# Binding a loop and its flanking helices on 2-aminoadipate transaminase

The surface under review belongs to 2-aminoadipate transaminase from Chloroflexota. It centres on a long, largely hydrophobic loop, flanked by helices and a short strand, with charged residues around the edge. A 66-residue minibinder covers it with an N-terminal segment and two helices. All structures and binding effects described here are computed, not measured.

Target sequence: MMKQGTDLQTSSFDQMLAYEMVKDGFMDEHIRAIRKVYGERRDVMLAALERYFPEGCSWTRPQGGLFLWARVPEWIDTGDLMAEAVQAQVAYVPGFAFYPDATRGRNTMRLNFSNAGPAQMEEGIRRLGNLLKAKVAEHDRLHAVAA

Starting binder: QFYFFFFAADRDEAIRILRRIVEHFARKAERGSSSGGEDSKKKKEKYTRVVKAIFKAIEREFEDDD

Structure prediction before any mutation:
Amino acid sequence: MMKQGTDLQTSSFDQMLAYEMVKDGFMDEHIRAIRKVYGERRDVMLAALERYFPEGCSWTRPQGGLFLWARVPEWIDTGDLMAEAVQAQVAYVPGFAFYPDATRGRNTMRLNFSNAGPAQMEEGIRRLGNLLKAKVAEHDRLHAVAA
Amino acid sequence: QFYFFFFAADRDEAIRILRRIVEHFARKAERGSSSGGEDSKKKKEKYTRVVKAIFKAIEREFEDDD
């Protein structure tokens, strides 16, 4: 008889069945808890984006995963913006980094919501939002005369 | 203390992203170096700070990788 299964089959079949029942219920509870935590972190970031990002921005609202995508006004280059963001101690991935053609994705960024705690996410998004608001105000000033 | 929304899916992605960012800022530094010494120097210092911060974040995040 196969060594892997034989000594375990009689007693271990009952143990395996009991384990599978406990594992399935335990796994269901664990999966639900994990999804709740990630959903809460995602929701914290989504709420912070709504609160702090200026008009003209939009973002994805994923049902899962680790990332969302934000879009800013087309005249804001998120690659160039990184220097100011880092000065405010915020780092994101600029969208151009995901395109072979670096002229694409210049007004998008990828944000990870699974790695930081809620307070850190809110403060980071607040800092990024304030930077974006400053860029919008600067742009509006430069173009008010033309209007 | 950085607020990292940078976290990559894996080490190879992080390295590819870093290379793209370094290339971007290298180009910006070269364009600025032909005019205005003080502003050009400040730009280079800013760009160096960005690259160093991202590199340290990648090192920390993937320290135990191969």

Each trial makes its changes in the incumbent, the best binder so far, and is judged against it.

## Helix 1 along the target loop

Trial 1. The p.Lys28Gln variant shows essentially unchanged predicted binding and is not kept. In helix 1, the binder's Lys28 forms a salt bridge with target Asp80, and glutamine replaces this with a hydrogen bond. A neutral donor appears to serve about as well as the charged amine.

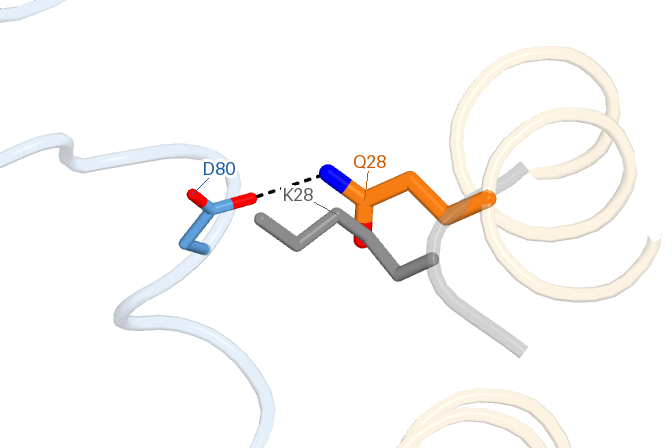
Close-up of p.Lys28Gln beside target Asp80, with the old side chain gray, the new one orange and target residues blue. Only one of the repeated predictions is pictured each time, with dashes for its possible hydrogen bonds; a bond that most other predictions lack is treated as absent in the text.

Trial 2. As a variant of the incumbent, p.Arg20Met is predicted to be about equally effective, so arginine stays. Arg20 hydrogen-bonds to the backbone of target Phe96 and Tyr99 and rests against target Ala97. Methionine keeps only the Ala97 contact, which suggests that a long, flexible side chain can manage here without those bonds.

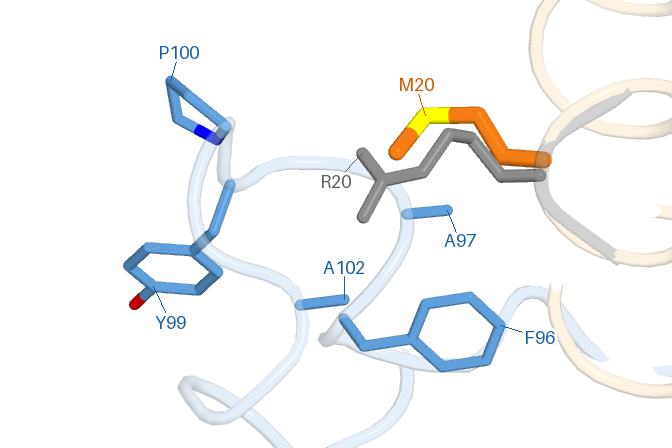
Close-up of p.Arg20Met with target Phe96, Ala97, Tyr99, Pro100 and Ala102.

Trial 3. Together, p.Arg20Phe and p.Ile21Lys produce much weaker predicted binding and are discarded. The variant cannot be placed reliably on the target, so its contacts are unknown. Phenylalanine cannot make the side-chain hydrogen bonds of Arg20, and lysine brings a charge to where Ile21 meets nonpolar target Met82 and Pro94. Either could be responsible.

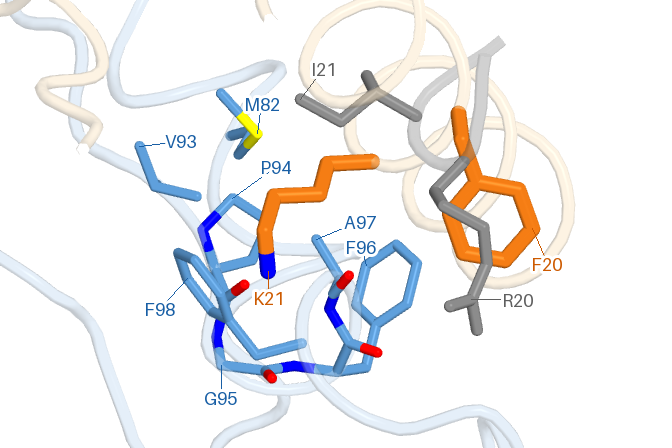
Close-up of p.Arg20Phe and p.Ile21Lys, laid onto the earlier design's pose, with target Met82 and the stretch from Val93 to Phe98.

## The N-terminal segment and supporting helix contacts

Trial 4. Probably, p.Phe7Pro with p.Lys46Glu leaves the binder holding the target about as tightly, by prediction, and neither is kept. Like phenylalanine, Pro7 touches target Asn112 and Asn115 and hydrogen-bonds to Asn112 through its backbone. In helix 2, Glu46 sits against target Ala83, which lysine only grazes. The binder's Arg49 and Ala53 also reach target Gln87 and Val86, respectively, so gains could be masking a cost.

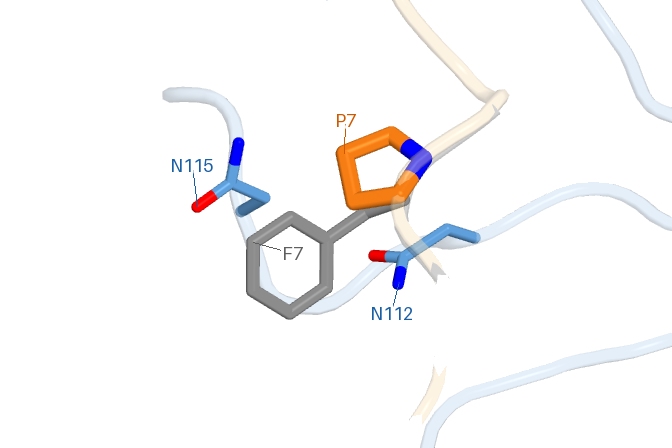
Close-up of p.Phe7Pro with target Asn112 and Asn115.

Trial 5. The variant combining p.Phe5Leu and p.Phe25Asn shows poorer predicted binding and is dropped. No dependable bound model emerges. In the incumbent, Phe5 occupies a pocket of target Met45, Val90, Leu111, Met121, Gly124 and Ile125, while Phe25 covers target Met82 and Ala83. Both changes remove an aromatic ring from a nonpolar site, and their effects cannot be separated.

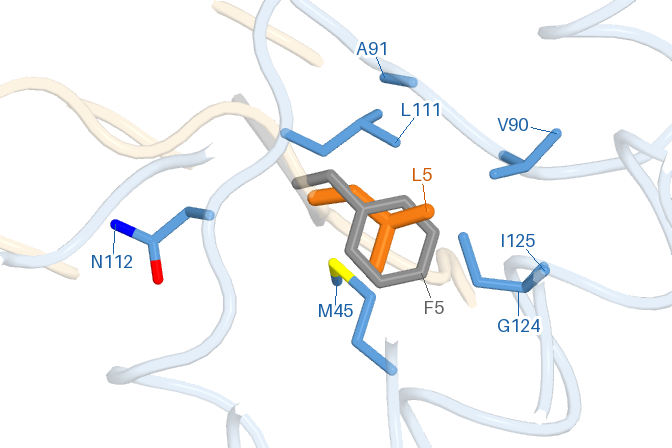
Close-up of p.Phe5Leu with target Met45, Val90, Ala91, Leu111, Asn112, Gly124 and Ile125.

Trial 6. With p.Phe2Met and p.Tyr3Ile, the design is a stronger predicted binder and becomes the incumbent. Met2 keeps contact with target Val86, Gln89 and Val90, leaves Ala91, and adds a backbone hydrogen bond to Gln89. Ile3 gives up target Val90 but retains the backbone pairing with Gln89 and Ala91 and still lies against Gln120, Glu123, Gly124 and Arg127. The backbone of the binder's Gln1 now bonds to target Arg127. Slimmer side chains may let the terminus settle more closely, though the credit belongs to the pair.

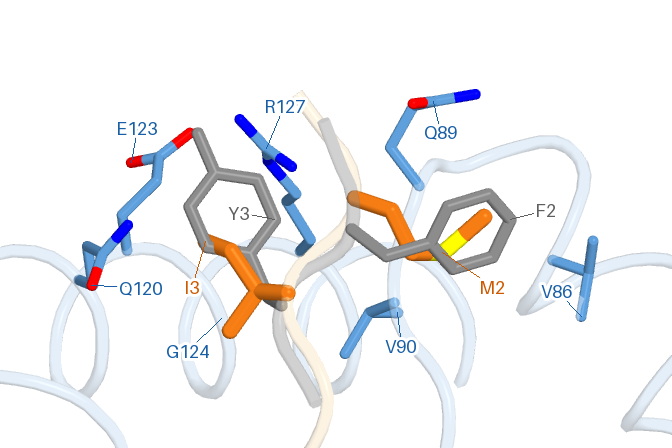
Close-up of p.Phe2Met and p.Tyr3Ile with target Val86, Gln89, Val90, Gln120, Glu123, Gly124 and Arg127.

## Around the target's Phe96

Trial 7. Combining p.Arg20Val with p.Lys46Glu produces weaker predicted binding, and the incumbent stands. Val20 touches target Phe96 and Ala97 but loses arginine's bonds to the loop backbone. Glu46 has no lasting target contact, whereas Lys46 now meets target Ala83, and the binder's His24 loses its bond to target Arg106. Since methionine also lacks arginine's bonds and is tolerated, valine's short, branched shape is a more plausible suspect, although Glu46 may contribute.

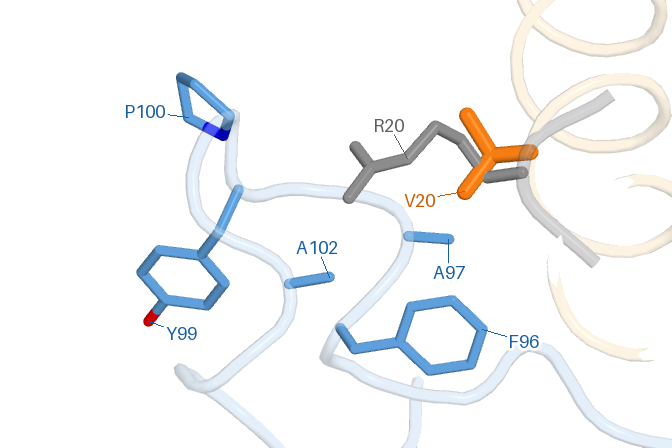
Close-up of p.Arg20Val with target Phe96, Ala97, Tyr99, Pro100 and Ala102.

Trial 8. In the model, p.His24Phe with p.Lys28Arg leaves the binder holding the target more tightly, and both are carried forward. Phe24 surrenders histidine's hydrogen bonds to target Asp80 and Arg106, lying instead against Gly79, Phe96 and Arg106. Arg28 extends the salt bridge with target Asp80 to Asp77, at the price of approaching positively charged Arg106. In helix 2, the binder's Glu61 gains a hydrogen bond to target Asn115. Better nonpolar cover and wider charge pairing are both reasonable explanations.

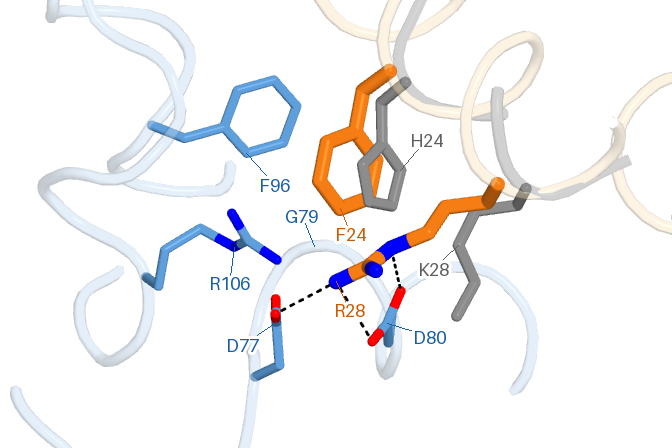
Close-up of p.His24Phe and p.Lys28Arg with target Asp77, Gly79, Asp80, Phe96 and Arg106.

## The rim at the target's Asn115 and Val86

Trial 9. The p.Phe7Pro variant, now tested alone, shows poorer predicted binding and is set aside. Proline preserves the backbone bond to target Asn112 and the contact with Asn115, and also leans against Asn112, so the contacts do not explain the loss. The neutral result in trial 4 may depend on its companion change or on the earlier background.

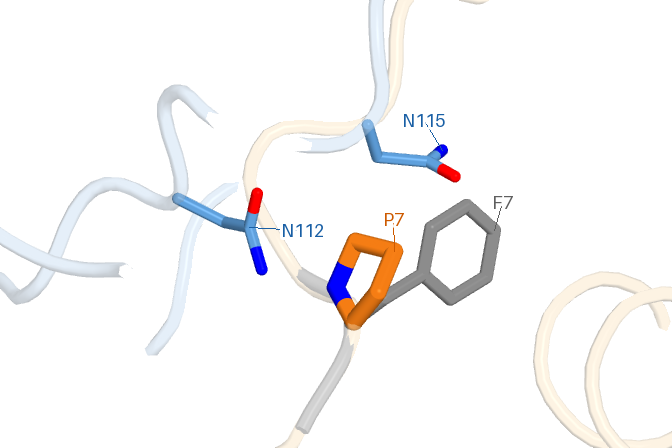
Close-up of p.Phe7Pro beside target Asn112 and Asn115.

Trial 10. As a variant of the incumbent, p.Ala53Leu is a stronger predicted binder and takes its place. This helix 2 position only brushes target Val86, whether it holds alanine or leucine. The binder's Met2 gains a contact with target Ala91. Leucine might help seat the N-terminal segment indirectly, but its own target contact does not account for the improvement.

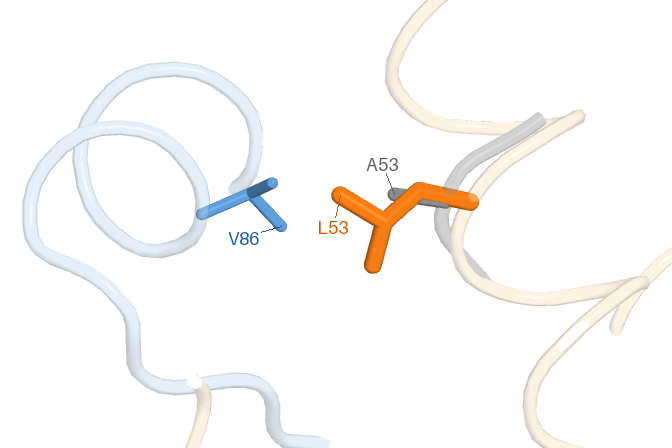
Close-up of p.Ala53Leu with target Val86.

## The patch around the target's Met82 and Val93

Trial 11. What p.Ile21Val produces is practically unaltered predicted binding, so isoleucine remains. Valine, a methyl group smaller, still meets target Met82 and Pro94, and the binder's Phe24 picks up a contact with target Asp80. Either branched, nonpolar residue seems adequate for this patch.

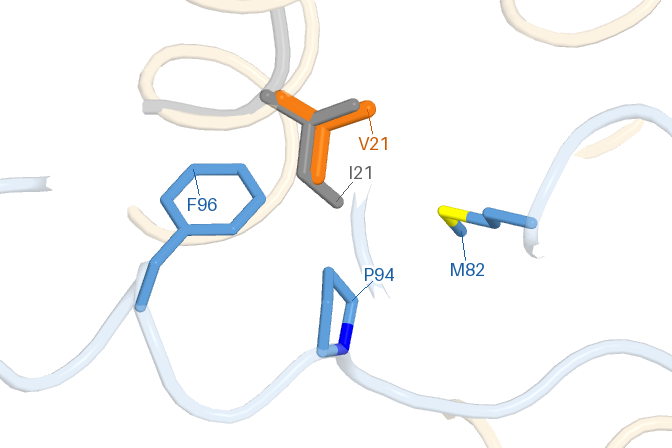
Close-up of p.Ile21Val with target Met82, Pro94 and Phe96.

Trial 12. Making p.Ile17Val and p.Lys46Ile probably loosens predicted binding, and neither is retained. In helix 1, Val17 keeps isoleucine's contacts with target Val93 and Phe98 and adds Ala97. Ile46 keeps target Ala83 and adds Gln87. Touching more residues evidently need not mean fitting better, and these contacts leave the decline unexplained.

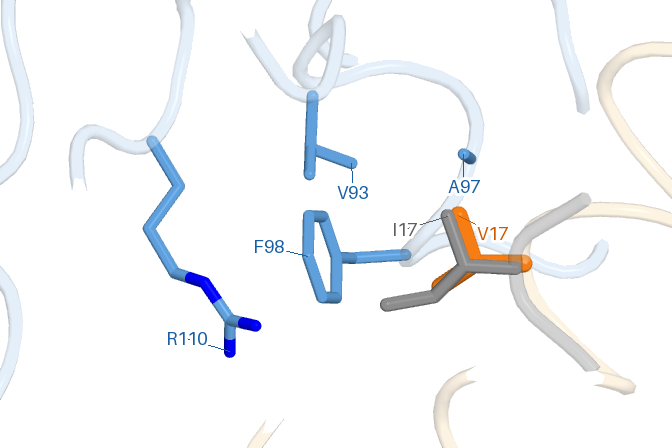
Close-up of p.Ile17Val with target Val93, Ala97, Phe98 and Arg110.

Trial 13. The variant carrying p.Phe5Leu and p.Phe6Ala shows poorer predicted binding and is not adopted. Leu5 reaches the same pocket residues as phenylalanine and preserves the backbone pairing with target Ala91 and Asn112. Ala6 keeps its own backbone pairing with Ala91 and touches target Tyr92, but loses Met82 and Val93. That lost cover is the clearest difference, though leucine may also fill its pocket less fully.

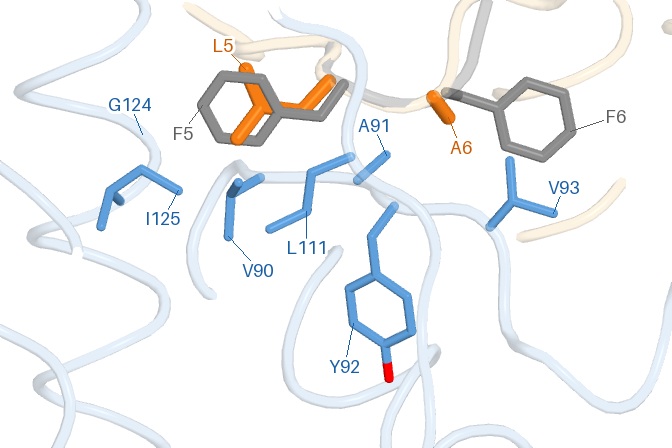
Close-up of p.Phe5Leu and p.Phe6Ala with target Val90, Ala91, Tyr92, Val93, Leu111, Gly124 and Ile125.

## The helical face and the target loop beneath it

Trial 14. With p.Arg20Trp and p.Phe24Tyr, the design is a far weaker predicted binder and is discarded. Its position on the target is too uncertain to read new contacts. Tryptophan puts a rigid ring system where Arg20 reaches target Ala97 and the Tyr99 backbone, while tyrosine adds a hydroxyl where Phe24 meets target Gly79, Phe96 and Arg106. Crowding is plausible, and would fit trial 3, but neither aromatic at position 20 is tested alone.

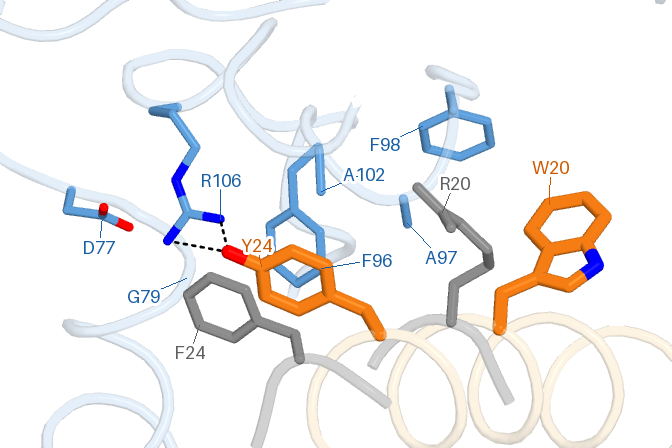
Close-up of p.Arg20Trp and p.Phe24Tyr with target Asp77, Gly79, Phe96, Ala97, Phe98, Ala102 and Arg106.

Trial 15. The pair p.Phe25Pro and p.Glu61His produces much weaker predicted binding, leaving the incumbent in place. Pro25 loses phenylalanine's contact with target Met82, and His61 merely skims target Asn115, to which glutamate hydrogen-bonds. The binder's Phe24 also shifts from target Gly79 to Ala102. Proline lacks the amide hydrogen a helix needs, so it may distort helix 1, though the lost bond could matter too.

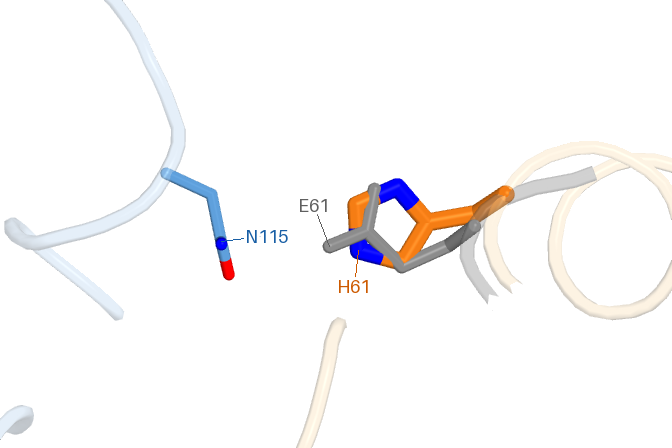
Close-up of p.Glu61His with target Asn115.

Trial 16. According to the prediction, p.Phe6Leu with p.Ile21Tyr leaves the binder holding the target far less tightly, and both are dropped. Leu6 touches only target Tyr92, losing Met82, Val93 and the backbone pairing with Ala91. Tyr21 keeps target Met82 and Pro94 and adds Phe96. Further away, binder Phe24 parts from target Arg106, and binder Glu61 from target Asn115. A smaller residue at 6 and a bulkier one at 21 may together unseat the interface.

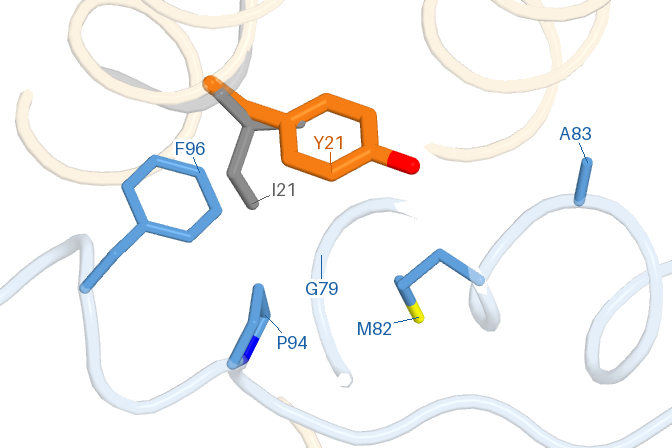
Close-up of p.Ile21Tyr with target Gly79, Met82, Ala83, Pro94 and Phe96.

Trial 17. The p.Phe6Ala variant shows much poorer predicted binding and is not kept. Alanine touches target Ala91 and Tyr92 but loses Met82, Val93 and the backbone pairing with Ala91. This isolated change suggests that the ring both covers the nonpolar patch and holds the backbone in register. The milder loss in trial 13, where the pairing survives, fits that reading, though it is unclear why Leu5 would preserve it.

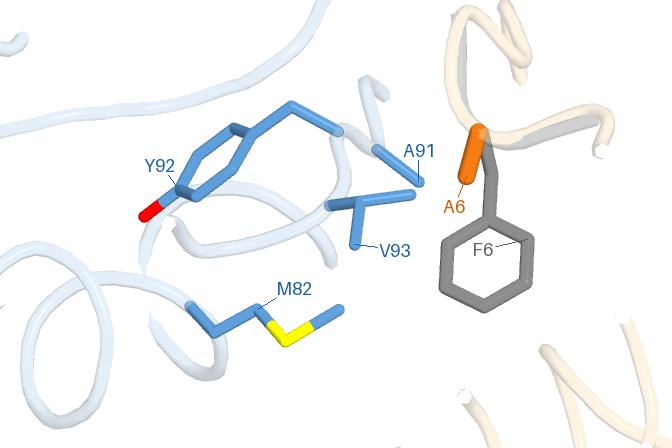
Close-up of p.Phe6Ala with target Met82, Ala91, Tyr92 and Val93.

## What the predictions favor on this surface

The best design comes from trial 10 and carries p.Phe2Met, p.Tyr3Ile, p.His24Phe, p.Lys28Arg and p.Ala53Leu. Its predicted binding is far better than the starting binder's, and its interface is modelled with confidence.

Final binder: QMIFFFFAADRDEAIRILRRIVEFFARRAERGSSSGGEDSKKKKEKYTRVVKLIFKAIEREFEDDD

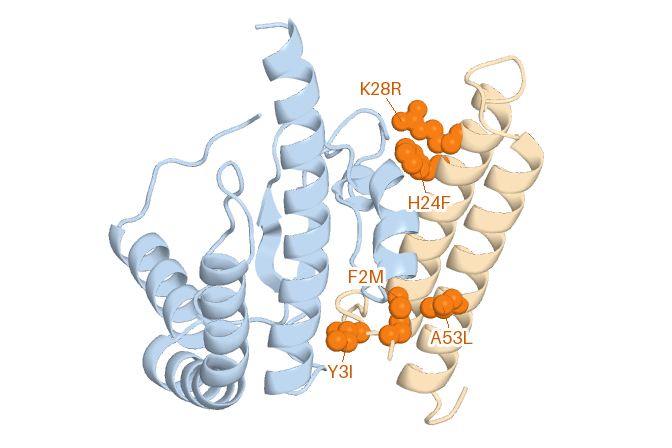
The whole final complex, with the target pale blue, the binder pale orange and side chains that differ from the start as orange spheres.

The predictions favor an N-terminal segment whose backbone pairs with target Gln89, Ala91 and Asn112. Binder Phe6, over target Met82 and Val93, is the best-supported side-chain requirement. Phe5 occupies the neighbouring hydrophobic pocket, although its replacement is never tested alone. Methionine and isoleucine together suit positions 2 and 3 better than the original aromatics, and phenylalanine is preferable to proline at 7.

On helix 1, the models favor a nonpolar face: isoleucine at 17, isoleucine or valine at 21, and phenylalanine at 24 and 25. Position 20 accepts long, flexible arginine or methionine. Arg28, favored jointly with Phe24, meets target Asp77 and Asp80, while binder Glu13 pairs with target Arg110. On helix 2, Leu53 helps for reasons that remain unclear, and Glu61 bonds to target Asn115.

The clearest thing to avoid is shrinking binder Phe6. On the weaker evidence of paired changes, the predictions also discourage aromatics or valine at 20, lysine or tyrosine at 21, and asparagine or proline at 25.